# Designing a minibinder against Cas2

The target is the CRISPR-associated endoribonuclease Cas2 from Campylobacterota.

Target sequence: MSAYRFMWLMIMFDMPTDTKKAKKKYRYLRTKLLKEGYIMMQFSIYIRSFHSYESALNGKKKIKDFIASNTVKGKIRIIVFTDKQFANMDIIVGTKSEEEKNAPKQLLLF

Starting design: MQEEYEKEMDKLIQEAAKASKKQRKVALRALRRLRRLLRDGDASAEYGEMLLKLAKLVVEQMKKAEEEEQ

The predicted pose of the binder on its target:
């Protein structure tokens, strides 16, 4: 029996943001993803639902083609998972280290 | 619980509809997709709860972006 269920695609960017050019490139990619219906779950992590596994794979291909066309530096990770896996996501609020408390630039940069 | 989740989602959509034209368009696209998932997707309470968490995040991000425009 075939199971038709919604799928999720998650995109994780590990890109340099140490220069104005790199930050502008990141913002361009972020803006494009938001226009395509992706949601920013946290910095550099984007997620979107799809009606089926096949449509999620097509969405993945679209992202791969987009990245190839834009000369992206760094690593981009993409994974497809089920609506049940999405529902079972744990959200854990960690205890801040003394270093994190005393390094606000990295934690407060918007 | 399904009816309650849908009512809360509709409230978030109504809130997003009041945003500036630029921010409203982006937020509503995401929220309407989440509402469809809430209606047509997995019926579990865990799924509905996670969808609402994402919807609230969308509205929060919309409001922050709107403030930065001013």
């Amino acid at each position: 029996m075939s199971a038709y269920r919604f799928m999720w695609l998650m995109i994780m960017f590990d890109m340099p943001t140490d220069t104005k050019k790199a930050k502008k490139k990141y913002r361009y990619l972020r803006t494009k993803l938001l226009k395509e219906g992706y949601i920013m779950m946290q910095f550099s992590i984007y997620i979107r639902s799809f009606h089926s596994y096949e449509s999620a794979l097509n969405g993945k291909k679209k992202i791969k083609d987009f990245i190839a066309s834009n000369t992206v530096k760094g690593k981009i990770r993409i994974i497809v998972f089920t609506d049940k896996q999405f529902a079972n996501m744990d959200i854990i609020v960690g205890t801040k280290s003394e270093e994190e408390k005393n390094a606000p630039k990295q934690l407060l940069l918007f | 619980m399904q009816e309650e989740y849908e009512k809360e989602m509709d409230k978030l959509i109504q809130e997003a509809a009041k945003a500036s034209k630029k921010q409203r368009k982006v937020a509503l696209r995401a929220l309407r997709r989440l509402r469809r998932l809430l209606r047509d997707g997995d019926a579990s309470a865990e799924y509905g709860e996670m969808l609402l968490k994402l919807a609230k995040l969308v509205v929060e991000q919309m409001k922050k972006a709107e403030e930065e425009e001013q």

Every structure and outcome here is a computed prediction, and no binding was measured.

## The binder's second helix

Q: Is L37R bad news for binding?

A: No, predicted binding is about level. Binder Leu37 packs against target Phe6, Trp8 and Ser49. Arginine loses Trp8 but keeps the others and hydrogen-bonds to Ser49, perhaps an even trade. Leucine stays.

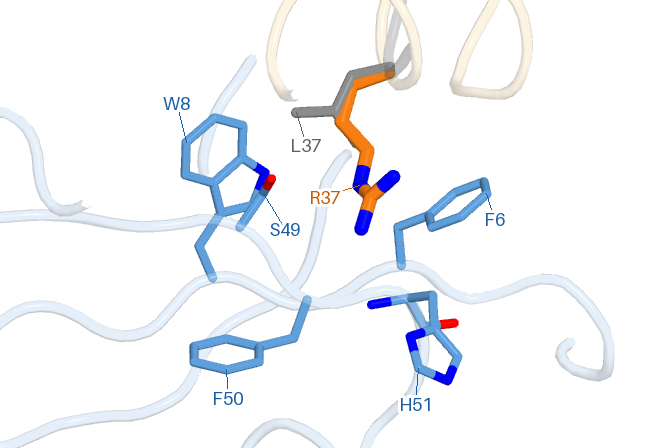
L37R near target Phe6, Trp8 and Ser49, with the old side chain gray, the new one orange and target residues blue. The close-ups each come from a single predicted structure, whose polar contacts are dashed; a bond that most other predictions lack is treated as absent in the text.

Q: Does R24Y make a better, worse or equivalent binder?

A: An equivalent one, by prediction. Neither side chain at binder position 24 touches the target steadily, which probably explains the indifference. Arginine stays.

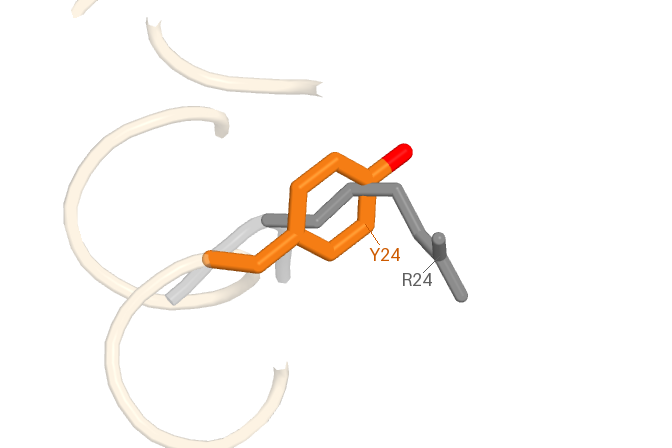
R24Y, with no target residue close enough to draw.

Q: Is the binder improved by A30E?

A: It appears not; predicted binding worsens. Binder Ala30 rests on target Ile39, whereas the variant has no reliable placement. A larger, charged group may fit poorly against this hydrophobic residue.

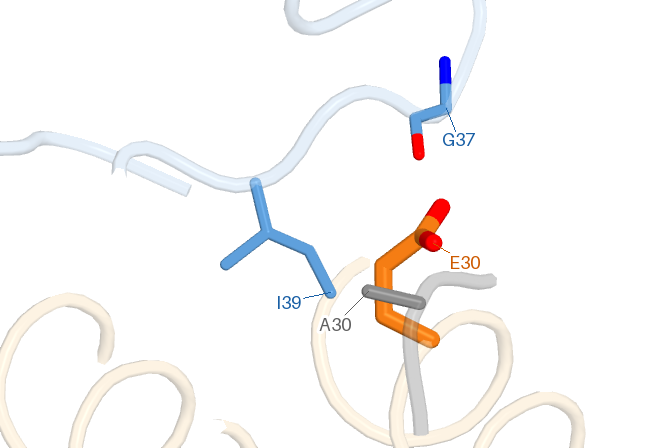
A30E beside target Gly37 and Ile39.

## The third helix and the surface around target Phe86

Q: Could M50K boost affinity?

A: Yes, it is predicted to. Binder Met50 packs against target Phe86, Met89 and Ile91. Lysine keeps these contacts and adds hydrogen bonds to the backbone of Ala87 and Met89. Its carbon chain seems to stand in for methionine while its amine reaches polar partners. M50K joins the best design so far.

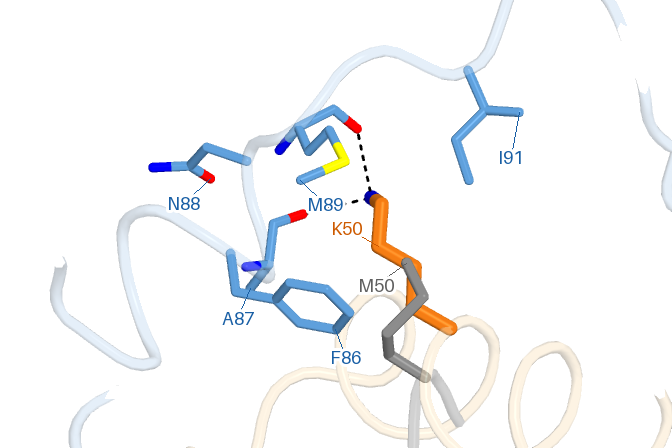
M50K among target Phe86, Ala87, Met89 and Ile91.

Q: Would R36Q+L54I hurt the binder's grip?

A: Yes, modelled binding weakens sharply. Binder Arg36 only grazes target Phe6 and His51, while Leu54 sits against target Trp8, Ile39 and Phe86. The variant has no dependable docking position. Reshaping the better-packed residue is the likelier cause, but this trial cannot separate the two.

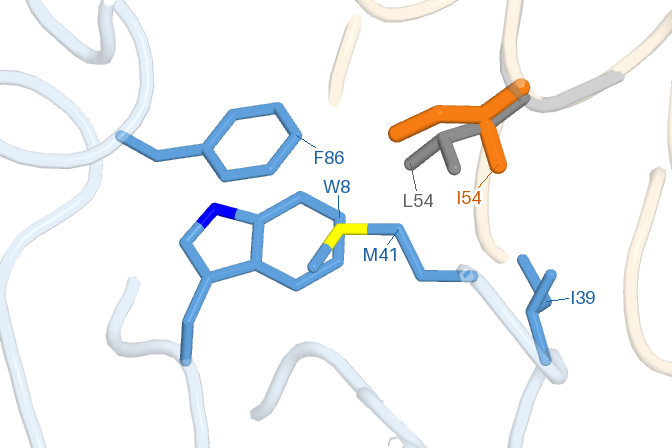
L54I overlaid on the earlier design's pose, near target Trp8, Ile39 and Phe86.

## Along the second helix

Q: True or false: with V26G, the binder falls behind the best design so far.

A: False; it is predicted to bind better. Binder Val26 packs against target Leu34, which glycine merely brushes. Nearby, binder Arg29 gains a salt bridge to target Glu36, and binder Ala30 meets target Gly37. Removing bulk may let the helix settle more favorably. V26G is carried forward.

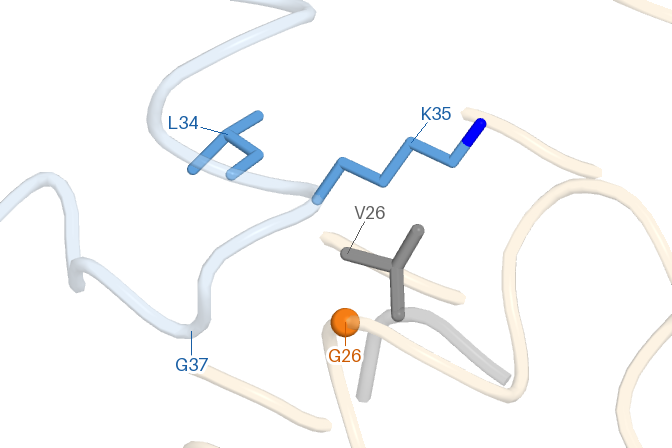
V26G beside target Leu34, Lys35 and Gly37.

Q: Does L37F spell trouble?

A: Yes, predicted binding suffers badly. Phenylalanine keeps leucine's partners and adds target Phe50 and His51, but binder Arg33 loses its hydrogen bond to target Glu36's backbone and its packing on target Arg48. A rigid ring may disturb its neighbors where flexible arginine was tolerated.

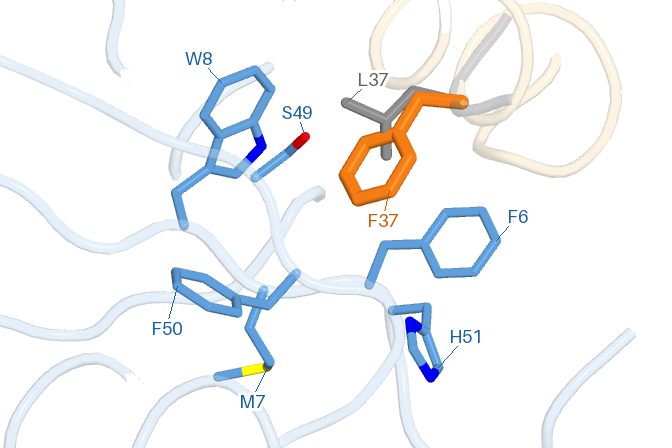
L37F among target Phe6, Trp8, Ser49, Phe50 and His51.

Q: Is R33I better, worse or equivalent?

A: Much worse, by prediction. Binder Arg33 lies against target Arg48 despite their like charges, and hydrogen-bonds to target Glu36's backbone. Isoleucine keeps the packing but cannot make that bond, and the binder shifts. The bond apparently outweighs any repulsion.

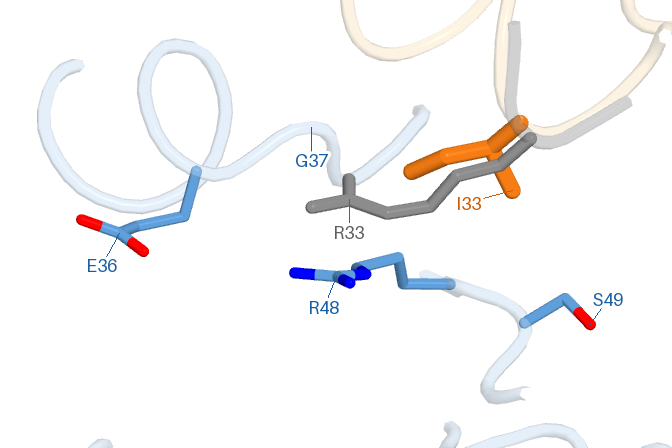
R33I near target Glu36 and Arg48.

## Where both helices meet the target

Q: Does L54A improve the binder?

A: It appears not; predicted binding falls steeply. In the best design so far, binder Leu54 packs against target Ile47 and Phe86. Alanine loses both and touches Phe110 instead. A methyl group probably leaves this hydrophobic site underfilled.

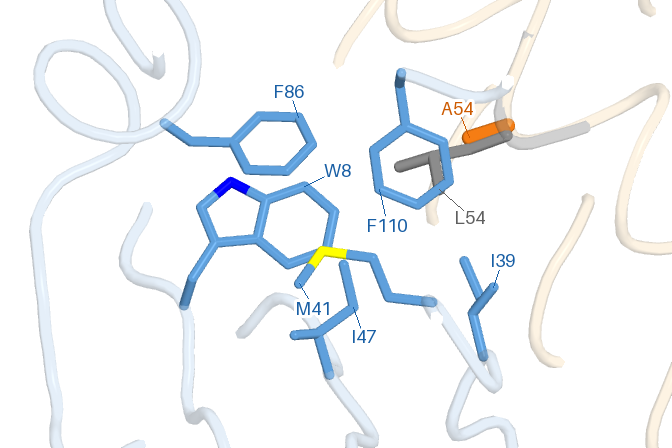
L54A among target Ile47, Phe86 and Phe110.

Q: Could R33V+L54A raise affinity?

A: No, expected affinity drops greatly, and the binder cannot be placed with confidence. Valine cannot make binder Arg33's hydrogen bond, and alanine lacks Leu54's bulk. L54A was already costly alone, so valine's share is unknown.

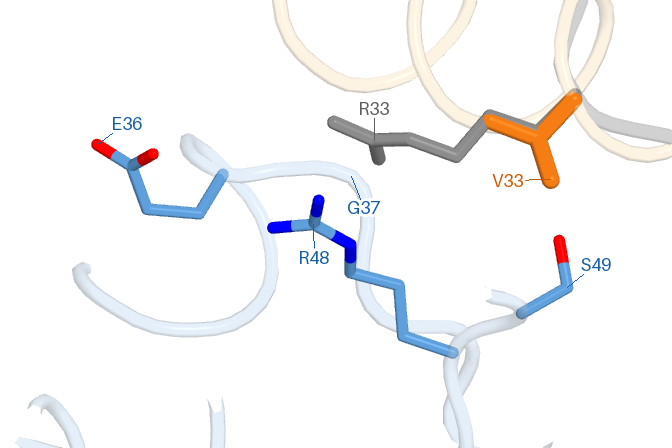
R33V overlaid on the earlier design's pose, near target Glu36 and Arg48.

Q: Would L37V+K64R loosen the grip?

A: Yes, greatly, in the prediction. At binder position 37, valine keeps target Phe6 but loses Trp8 and Ser49. At 64, arginine reaches target Pro104 where lysine had no steady partner. Binder Arg29's salt bridge also disappears. Valine's short reach is a plausible cause, though it is not tested alone.

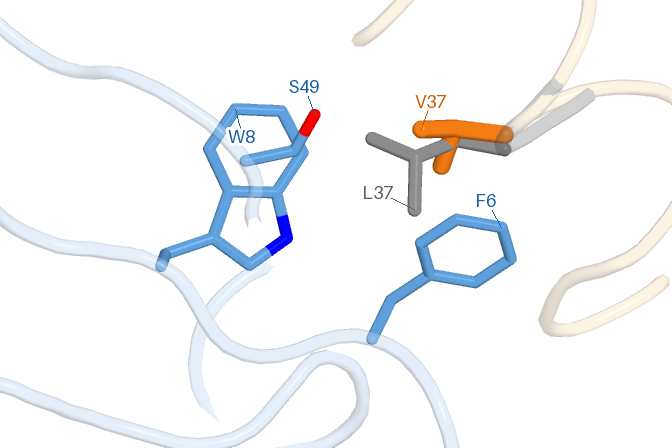
L37V near target Phe6, Trp8 and Ser49.

Q: True or false: R33Q+L51D binds less well than the best design so far.

A: True, and by a wide predicted margin; no convincing complex emerges. Glutamine shortens binder Arg33's reach toward target Glu36. Aspartate puts a charge where binder Leu51 lightly touches target Trp8. Either could be responsible.

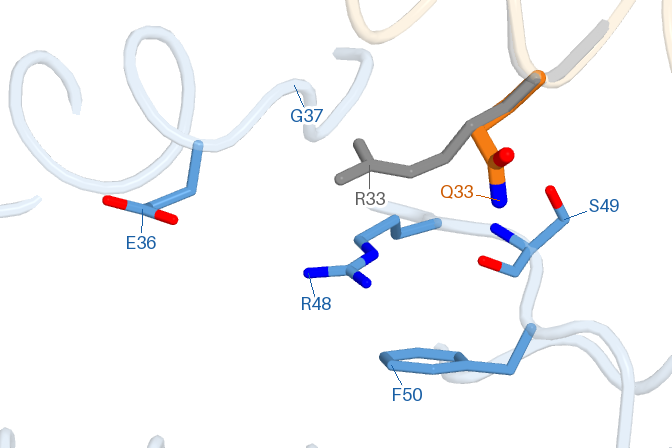
R33Q overlaid on the earlier design's pose, near target Glu36 and Arg48.

## Along the third helix

Q: Is Q61F bad news?

A: Yes, predicted binding suffers severely, and the binder's position becomes uncertain. Binder Gln61 packs against target Met40 and hydrogen-bonds to its backbone. Phenylalanine cannot supply that bond and may also crowd the site.

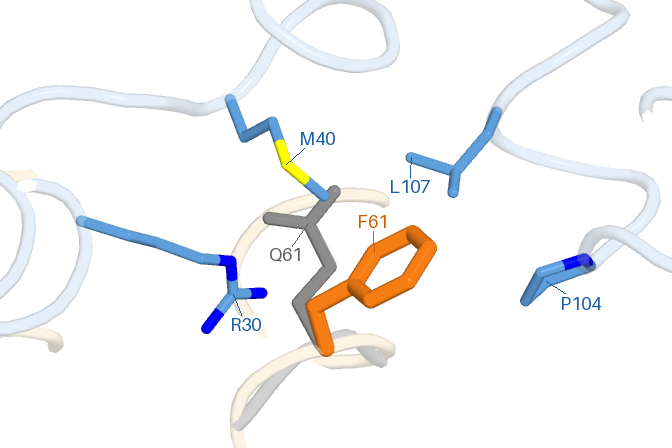
Q61F overlaid on the earlier design's pose, near target Arg30, Met40 and Pro104.

Q: How does L54M+K64I compare: better, worse or equivalent?

A: Worse, by prediction. Methionine keeps binder Leu54's partners and adds target Ile39 and Met41, while isoleucine at binder position 64 reaches target Leu108. These added contacts do not explain the decline, and neither substitution can be singled out.

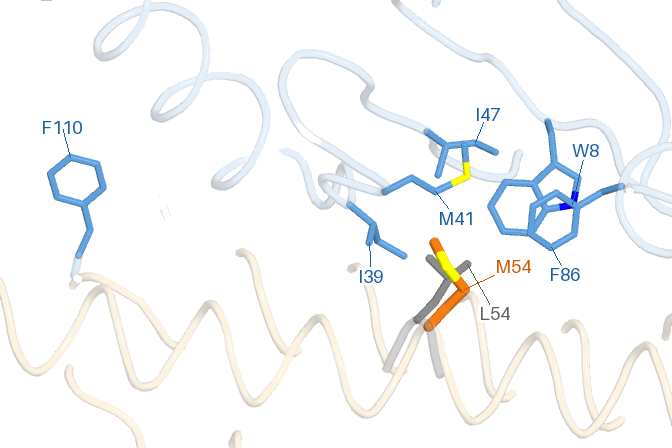
L54M among target Ile39, Met41, Ile47 and Phe86.

Q: Is the design improved by L54V?

A: It appears not; modelled binding is far weaker. Valine keeps target Phe86 but swaps Ile47 for Ile39, and binder Leu57 loses target Met41. Being hydrophobic seems insufficient here without leucine's length and shape.

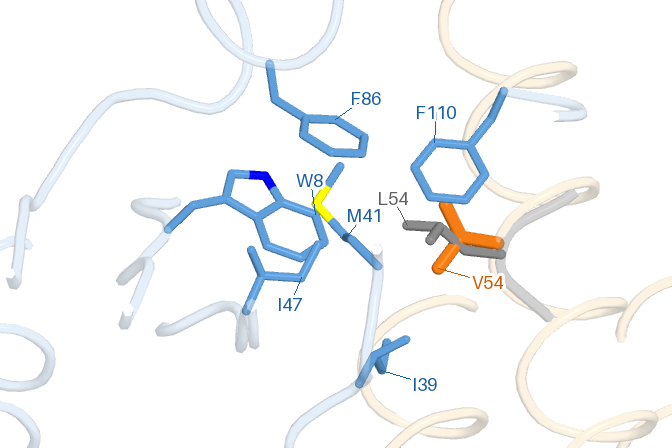
L54V among target Ile39, Met41, Ile47 and Phe86.

Q: Could E46D+L54E strengthen binding?

A: No, predicted binding drops sharply, with no trustworthy arrangement of the pair. Binder Glu46 only skims target Ala87, whereas glutamate at 54 would put a charge against target Ile47 and Phe86. That mismatch is the likelier cause, though the trial does not isolate it.

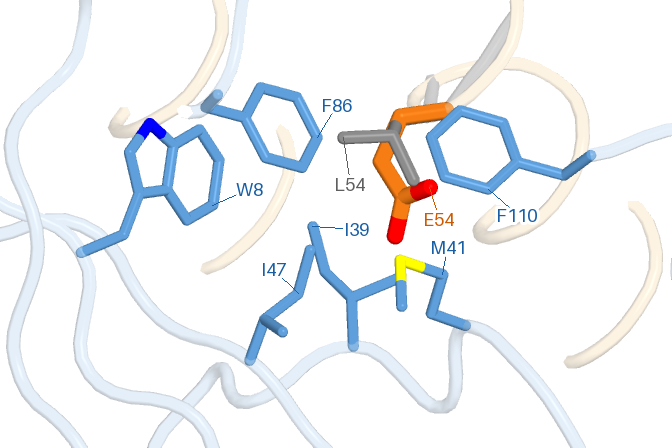
L54E overlaid on the earlier design's pose, near target Trp8, Ile47 and Phe86.

## The margins of the two helices

Q: Would A30Q hurt the grip?

A: Yes, it is expected to weaken binding. Glutamine keeps binder Ala30's packing on target Gly37 and Ile39 and adds hydrogen bonds to the backbone of Gly37 and Tyr38. However, binder Arg29 loses its bonds to target Lys35 and Glu36. Since glutamate also fared worse, size may be the problem.

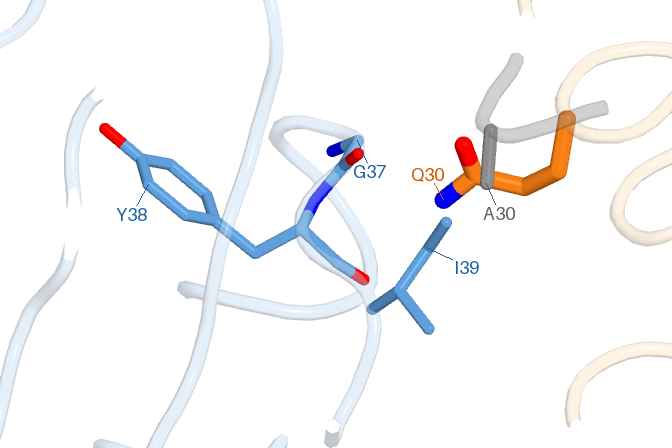
A30Q beside target Gly37, Tyr38 and Ile39.

Q: True or false: K53E+A65V binds less well than the best design so far.

A: False; predicted binding improves. Neither original residue has a steady target contact. Binder Glu53 now brushes target Ile91, and binder Val65 brushes target Arg30 and Leu34. Elsewhere, binder Tyr47 trades a hydrogen bond with target Trp8 for one with Asp83. These small changes do not clearly explain the gain or assign credit. Both substitutions are kept.

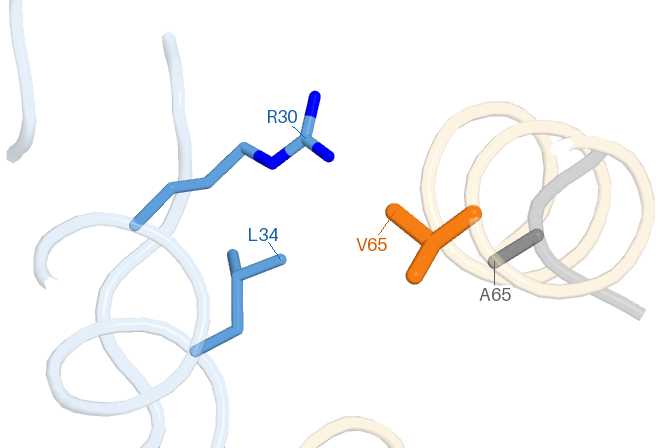
A65V near target Arg30 and Leu34.

## What this target wants

The best design overall carries V26G+M50K+K53E+A65V and is predicted to bind far better than the starting design.

Final design: MQEEYEKEMDKLIQEAAKASKKQRKGALRALRRLRRLLRDGDASAEYGEKLLELAKLVVEQMKKVEEEEQ

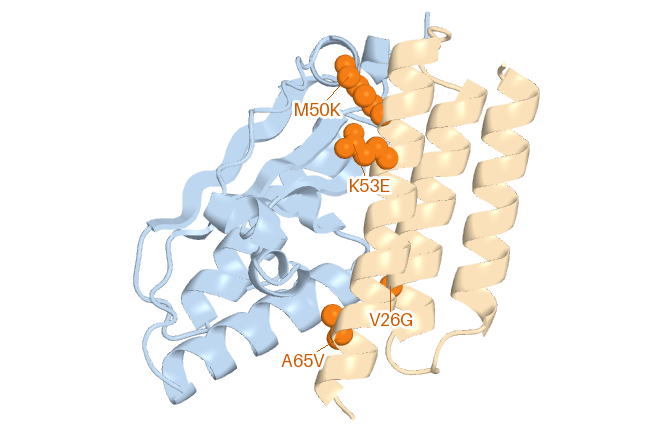
The final complex, with the target pale blue, the binder pale orange and side chains that differ from the start as orange spheres.

The predictions favor a closely fitted hydrophobic center. Binder Leu54 sits among target Trp8, Ile39, Met41 and Phe86, and every variant replacing it fares worse. Binder Leu37 covers target Phe6 and Trp8, with arginine a tolerated alternative. Binder Leu34, Tyr47, Leu57 and Val58 add packing but were never varied.

Around that center, the predictions favor long polar side chains that reach the target's backbone: binder Arg33 to Glu36, Lys50 to Phe86, Ala87 and Met89, and Gln61 to Met40. They also favor small residues where the second helix passes target Leu34 to Ile39, with glycine at binder position 26 and alanine at 30. Glu53 and Val65 are supported only as a pair.

The changes to avoid, by these predictions, are shrinking binder position 54, enlarging 30, putting a rigid ring at 37, and replacing the hydrogen-bonding side chains at 33 or 61 with hydrophobic ones. A new contact can cost a neighbor its own, so each substitution is best judged across the whole interface.